# Side-chain substitutions in a minibinder designed against EcfA2

Target, the energy-coupling factor transporter ATP-binding protein EcfA2 from Lachnospiraceae: MAMLGEPELLILDEPINGLDPSGIVEFRQLLKRLNEEKKITILLSSHILTELQQLATVYGFLSKGRLLEQITAETLHERCTDSVEITVSDVQQYAVFLEEQLSGEGYKVLSDGKIRIVNPKQDIEVYSRLAAEHGIFIRELTRKQASLEAYYMNLKKGGIRDVKLYKK

Starting binder, 72 residues: GSVKYRELEFEIDVENKKGKKFKVKVPFKLRGTPEILEKIARAIKEIIKRRFEENGPDDDLIIVFMFPPANQ

In silico complex, binder last:
Amino acid sequence: MAMLGEPELLILDEPINGLDPSGIVEFRQLLKRLNEEKKITILLSSHILTELQQLATVYGFLSKGRLLEQITAETLHERCTDSVEITVSDVQQYAVFLEEQLSGEGYKVLSDGKIRIVNPKQDIEVYSRLAAEHGIFIRELTRKQASLEAYYMNLKKGGIRDVKLYKK
Amino acid sequence: GSVKYRELEFEIDVENKKGKKFKVKVPFKLRGTPEILEKIARAIKEIIKRRFEENGPDDDLIIVFMFPPANQ
Repeated sequence: MAMLGEPELLILDEPINGLDPSGIVEFRQLLKRLNEEKKITILLSSHILTELQQLATVYGFLSKGRLLEQITAETLHERCTDSVEITVSDVQQYAVFLEEQLSGEGYKVLSDGKIRIVNPKQDIEVYSRLAAEHGIFIRELTRKQASLEAYYMNLKKGGIRDVKLYKK
Repeated sequence: GSVKYRELEFEIDVENKKGKKFKVKVPFKLRGTPEILEKIARAIKEIIKRRFEENGPDDDLIIVFMFPPANQ
């Protein structure tokens, strides 16, 4: 590998097609080593989105010969990030208790008395109990999660649009 | 050469199995030398052409780029 004049680019067309699960794991590990240790840029194509999740720096989603979106893996993850949205009678007080009792939880305060807890670490009932224990009324509580496949399907239906998050 | 972000825009001539031709602009913003970006553009063009020839105009395609961690 290092004796090849250190190629700067490796291009792989459908390289995981036909591999069994263990073969896919080994192949991903190989690509990571080439990319991270040998500094090789790797371009690959696939129909199978879930097998690519741990590899990409950037995705290009194409359909019908059209680039629907170029997106970083980091941004895509944020758009598909699991969240809990809770509408409460006192957002500021709820946020204080969240920070005090569930430290390490990421959250954003929204303009309509709603708070979004990003990548919730607890079961949904924990967040409702936090409000109830401190006399805070809950008006709405929603678990939102978008799969990567759902994100791509929405891109295909409407070109570029927001991914819809669904609760259970 | 130096590594810089560039807007890589090219047109792809695509012909489906029924002989319908169309052009697609593919505006990637990618990091690489001009030589690498040209190779990437050529590879993407060939992949897209083959896929339409095999699977028809409604095919889906995911392109993944694995760029190396930035040198500090």

The site centers on two target strands. Binder residues 61–66 form a central strand between them, making backbone hydrogen bonds to target I42, L44 and S46 on one side and T57, V58, G60 and L62 on the other. A binder helix covers hydrophobic target residues L9, I11 and L43 and reaches the acidic pair D13 and E14, while a flanking binder strand runs past target G65, L67 and Q70.

All structures and changes in binding described here come from computation, not experiment. Each design is built on and compared with the incumbent, the best design so far.

## 1. F67Y

F67Y is computed to be favorable, and the design becomes the incumbent. In the loop following the central strand, either ring lies against target T41, T57 and V58, with backbone hydrogen bonds to N35 and T57. A hydroxyl may suit these partly polar surroundings, but no new contact explains the gain.

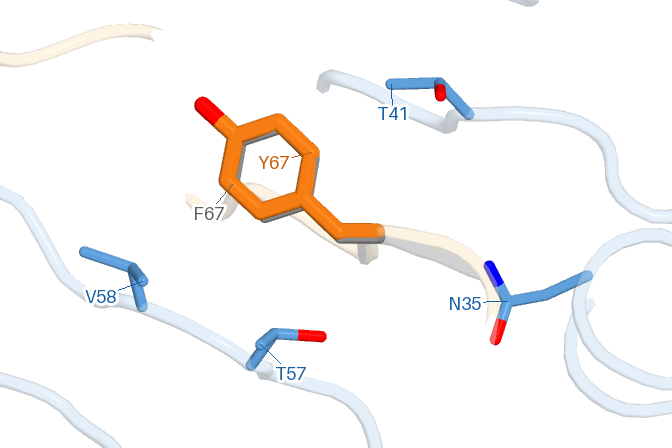
F67Y with target N35, T41, T57 and V58, showing the old side chain in gray, the new one in orange and target residues in blue. Each close-up shows one of several predicted models, with close polar atoms joined by dashes; the discussion ignores those that don't recur across predictions.

## 2. I63Q

I63Q is predicted to be unfavorable and is dropped. On the central strand, isoleucine contacts target S45 and L62. Glutamine keeps the backbone bond to G60, touches L43 and hydrogen-bonds to S45 and the L44 backbone, but leaves L62, as does binder I48. The new bonds probably fail to repay the cost of burying an amide.

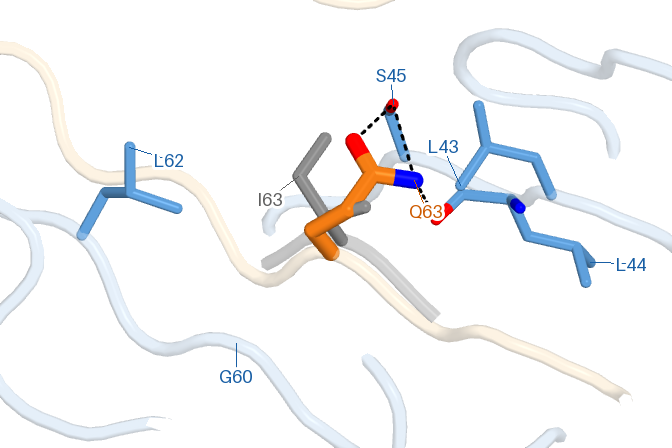
I63Q with target L43, L44, S45, G60 and L62.

## 3. V24A, F28Y, D58E

Together, V24A, F28Y and D58E are computed to be strongly unfavorable, so the incumbent stands. On the flanking strand, A24 still meets target G65, and Y28 adds target Q70 to the existing L67 contact. Loop residue 58 only grazes target S63 and K64 in either form. These small differences do not account for so large a decline.

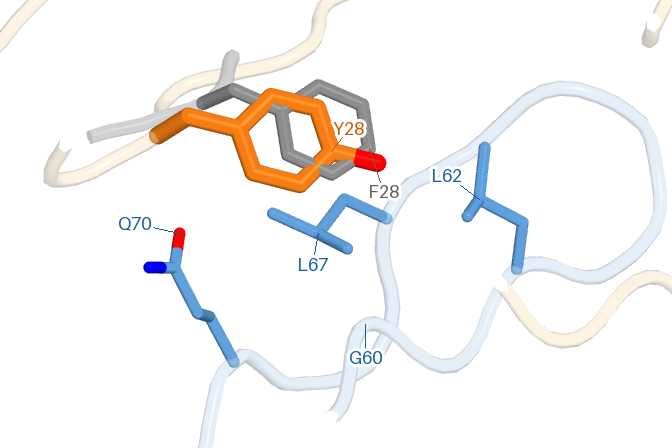
F28Y with target G60, L62, L67 and Q70.

## 4. I36F, P57E, D59H, P68A

The prediction for I36F, P57E, D59H and P68A is unfavorable, and none is kept. Helix residue 36 shifts from target E8 to L9 and T41. In the binder loops, E57 loses the backbone bond to target K64, H59 remains marginal, and A68 exchanges packing against target I40 and T41 for a backbone bond to T41. Removing two prolines may loosen these loops, although no single cause is isolated.

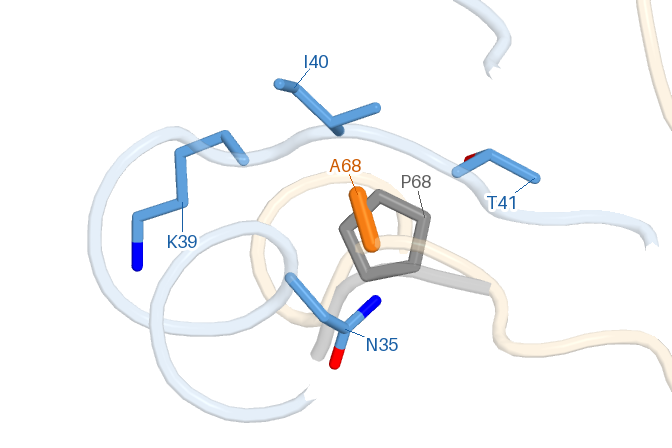
P68A with target N35, K39, I40 and T41.

## 5. I47R, I48W, D59H

Combining I47R, I48W and D59H is computed to be highly unfavorable, and the design is discarded. In the incumbent helix, I47 rests against target D13 and S45 and I48 against L62, while loop residue D59 is peripheral. The variant cannot be placed reliably on the target, so its contacts are unknown. A charge and a bulky ring may fit poorly on this helix face.

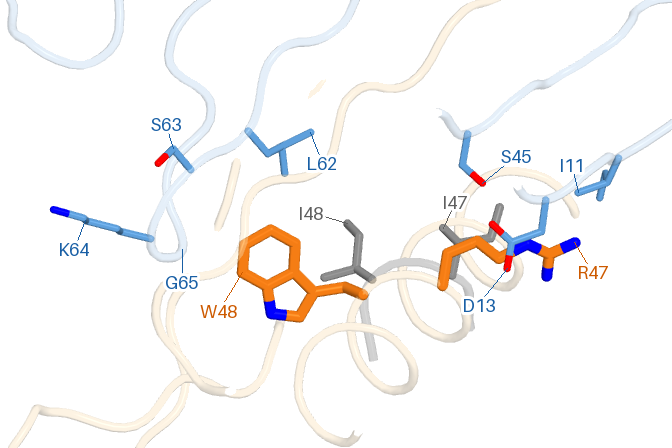
I47R and I48W with target residues including D13, S45 and L62.

## 6. F28H, I40V, L61Q, Y67H

F28H, I40V, L61Q and Y67H produce a large unfavorable change in predicted binding and are not retained. Binder F28 and I40 originally contact target L67 and L9 respectively, L61 pairs with the backbone of target L62, and Y67 covers target T41, T57 and V58. No dependable binding geometry emerges afterward, perhaps because hydrophobic surface shrinks at several places at once.

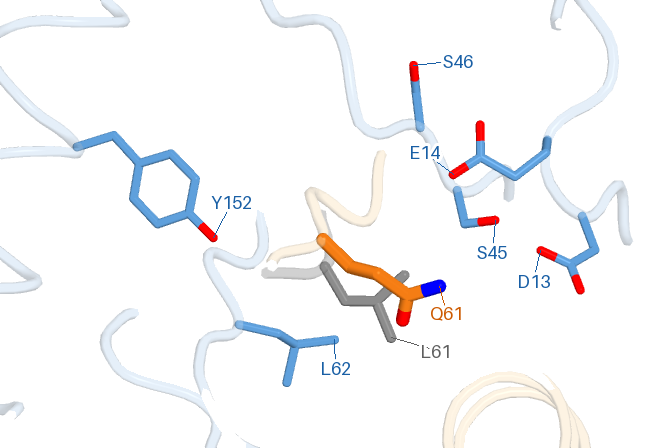
L61Q with target residues including S45, S46, L62 and Y152.

## 7. F52D, P57Q, P68S

The incumbent stays after F52D, P57Q and P68S, which are computed to be strongly unfavorable. Binder F52 on the helix contacts target G65, P57 bonds to the K64 backbone, and P68 sits against K39, I40 and T41. The variant's placement is too uncertain to interpret. Greater loop flexibility and the loss of an aromatic contact are both possible causes.

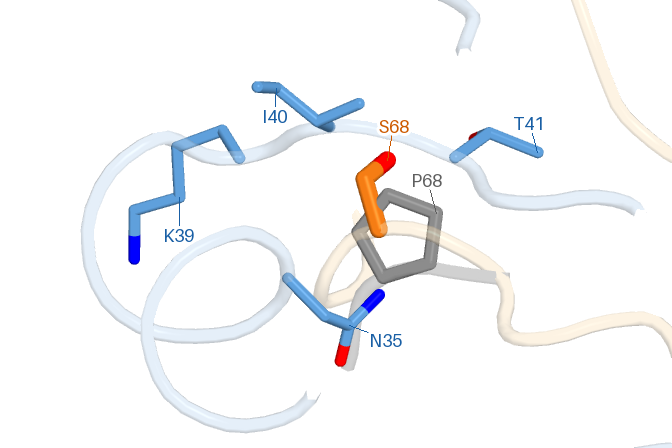
P68S with target N35, K39, I40 and T41.

## 8. I62T

I62T is computed to be roughly neutral, and isoleucine is retained. Threonine preserves the central strand's backbone bond to target S46 and its contacts with L49, L52 and F61, giving up Y152. Both residues are β-branched and suit a strand, which may explain the tolerance.

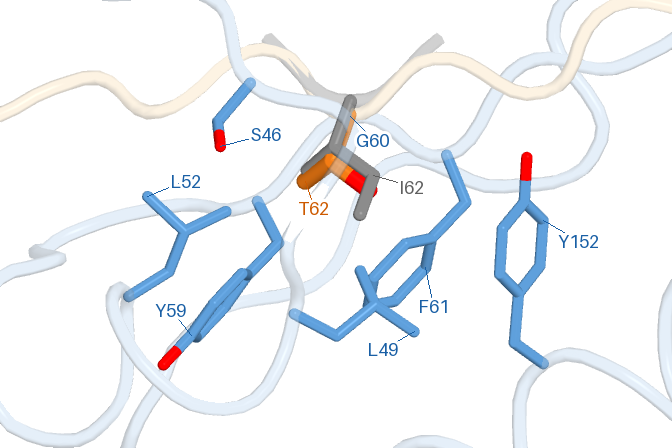
I62T with target residues including S46, L49, L52, F61 and Y152.

## 9. K25T, R50G, Y67F

K25T, R50G and Y67F are predicted to be unfavorable as a group and are set aside. Flanking residue 25 loses a faint contact with target G65, and G50 removes the helix's salt bridge to target D13. F67 keeps the ring contacts but lacks the backbone bond to target N35. The missing charge pair, a glycine in a helix and the reversal of design 1 could each contribute.

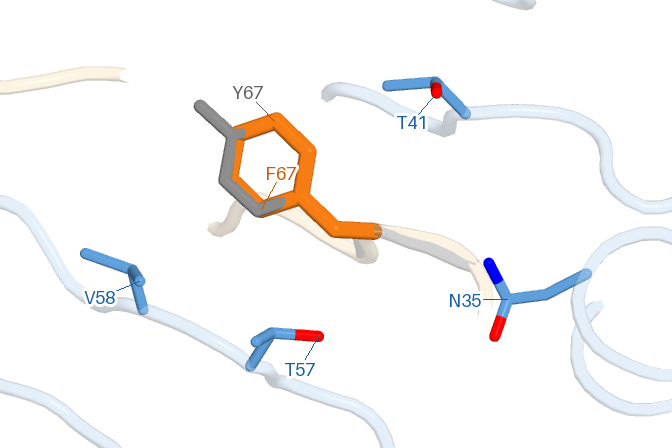
Y67F with target N35, T41, T57 and V58.

## 10. V24N, K29D, V64I, A70F

With V24N, K29D, V64I and A70F, the computed effect is unfavorable, leaving the incumbent unchanged. N24 replaces packing against target G65 with a hydrogen bond, D29 keeps the backbone bond to target Q70, and binder residue 70 still finds no lasting partner. On the central strand, I64 meets the same target residues as valine: L44, L52, A56 and Y59. Crowding there is possible, but binder P27, F52 and P57 also lose contacts.

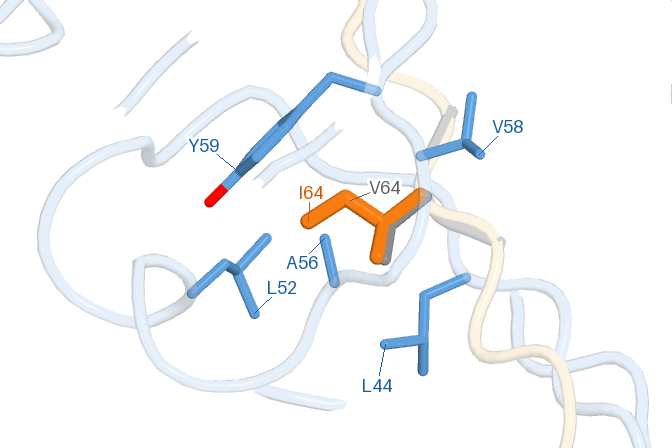
V64I with target L44, L52, A56, V58 and Y59.

## 11. K23T, K25S, I40L, R51Y

K23T, K25S, I40L and R51Y are computed to be favorable, and all four enter the incumbent. T23 and S25 only brush the target near G65. On the helix, L40 keeps target L9 and reaches L43, which binder I44 and I47 now also contact. Y51 trades a salt bridge with target E14 for packing against E14 and H47, while binder R50 takes over that bridge. The helix may be better seated, though the credit belongs to the set.

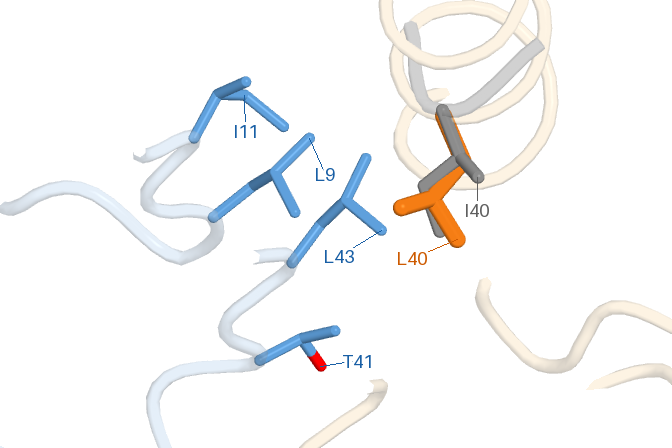
I40L with target L9, I11, T41 and L43.

## 12. V24S, F28G, V64L, Y67R

For V24S, F28G, V64L and Y67R, the prediction is strongly unfavorable, and none carries forward. S24 and G28 hydrogen-bond to target G65 and Q70, but binder residues 26–28 all lose their packing against target L67. L64 retains valine's partners. R67 gives up the ring's contacts with target T41, T57 and V58 and the bond to N35. Lost packing in two regions is a plausible explanation.

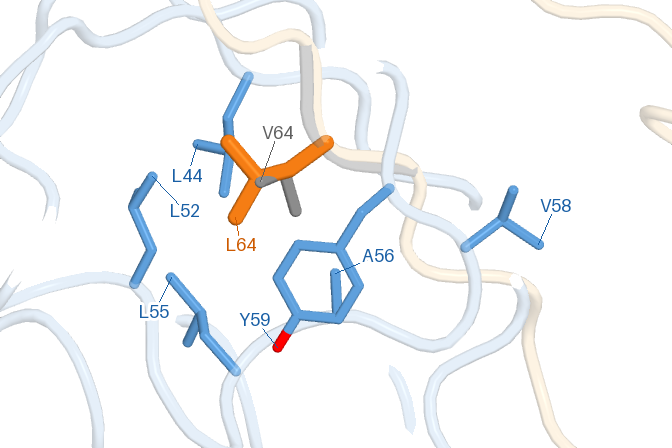
V64L with target residues including L44, L52, A56 and Y59.

## 13. F28L, F52Y, V64G

F28L, F52Y and V64G together are computed to be favorable and give a new incumbent. L28 maintains contact with target L67, and Y52 stays at the margin. G64 keeps the backbone bond to target L44 but loses all side-chain packing, while binder M66 gains contact with L44, L61 with target L62, and F65 a further bond to T57. Glycine usually destabilizes strands, yet here it may let the neighbors settle closer. Its individual effect is untested.

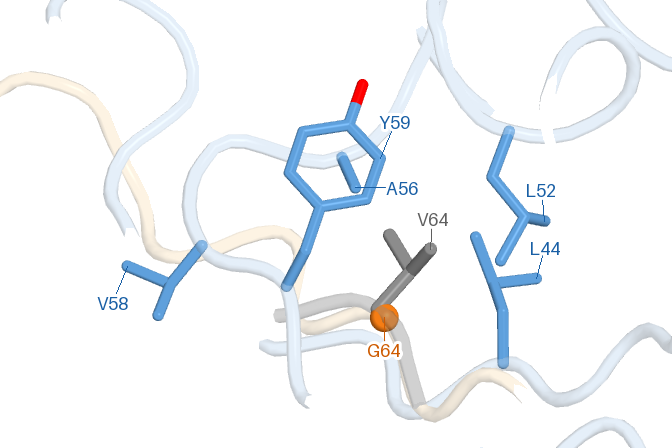
V64G with target L44, L52, A56, V58 and Y59.

## 14. K39F, I47L, D59I, D60P

The design carrying K39F, I47L, D59I and D60P is predicted to be unfavorable and is dropped. On the helix, F39 adds target L4 and P7 to its L9 contact, while L47 moves from D13 and L43 to S45. In the loop, I59 has no stable contact, and P60 forfeits hydrogen bonds to target S63 and Y152 and a salt bridge to K156. These polar losses may outweigh the added packing.

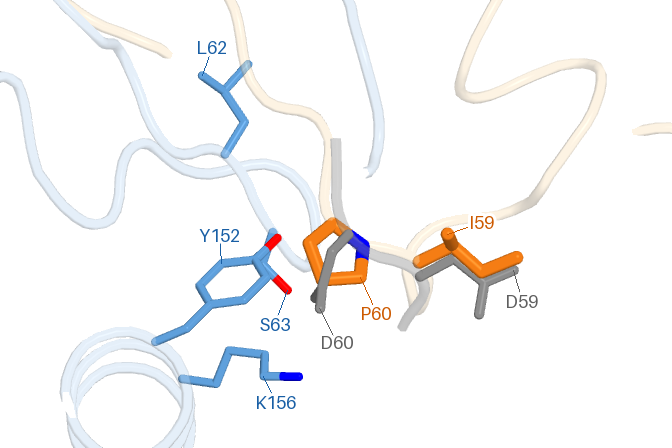
D60P and D59I with target L62, S63, Y152 and K156.

## 15. E9A, Y52Q, F65E, P69R

E9A, Y52Q, F65E and P69R are computed to be highly unfavorable, so the incumbent holds. Binder residues 9 and 52 have little or no contact before or after, and R69 loses proline's contact with target E36. E65 preserves strand pairing but no longer covers target L43 and V58. A carboxylate beside these nonpolar residues is likely costly, and binder S25 and V26 lose contacts as well.

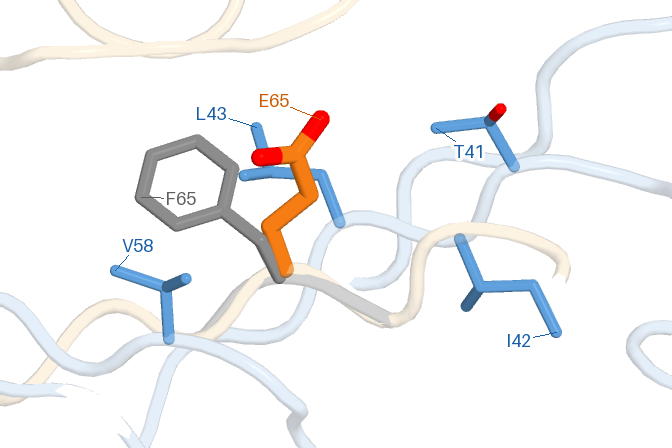
F65E with target T41, I42, L43 and V58.

## 16. L40F

L40F alone is computed to be unfavorable, and leucine stays. Both side chains contact target L9 and L43, but with phenylalanine the neighboring helix residue I44 loses L43. The ring may be too bulky for close helix packing.

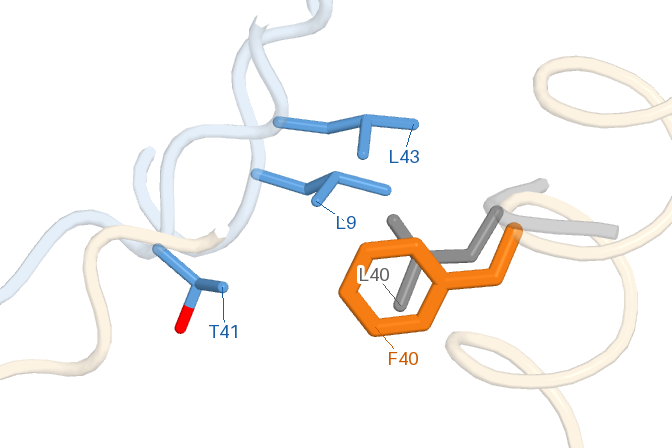
L40F with target L9, T41 and L43.

## What the target asks of a binder

Design 13 is the best overall, with predicted binding far more favorable than at the start. It carries K23T, K25S, F28L, I40L, R51Y, F52Y, V64G and F67Y.

Final sequence: GSVKYRELEFEIDVENKKGKKFTVSVPLKLRGTPEILEKLARAIKEIIKRYYEENGPDDDLIIGFMYPPANQ

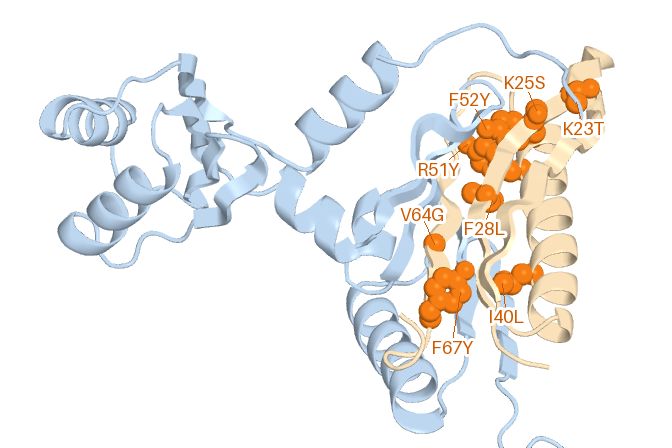
The final complex, with the target in pale blue, the binder in pale orange and side chains that differ from the start as orange spheres.

The predictions favor a binder strand at 61–66 that pairs with the target along both edges, with nonpolar side chains at I63, F65 and M66, followed by tyrosine at 67. Position 62 tolerates threonine. Position 64 needs no side chain in the final context, and residues larger than valine appear only in unfavorable combinations.

On the binder helix, leucine is preferred to phenylalanine at 40, joining I44 and I47 over target L43, while R50 pairs with target D13 and E14. The favored designs also keep a hydrophobic residue at 28 against target L67, aspartate at 60 near target K156, and prolines at 57 and 68.

The predictions disfavor glutamine at 63 and, on the weaker evidence of combined substitutions, charges at 47, 65 or 67 and removal of the salt bridges at 50 and 60.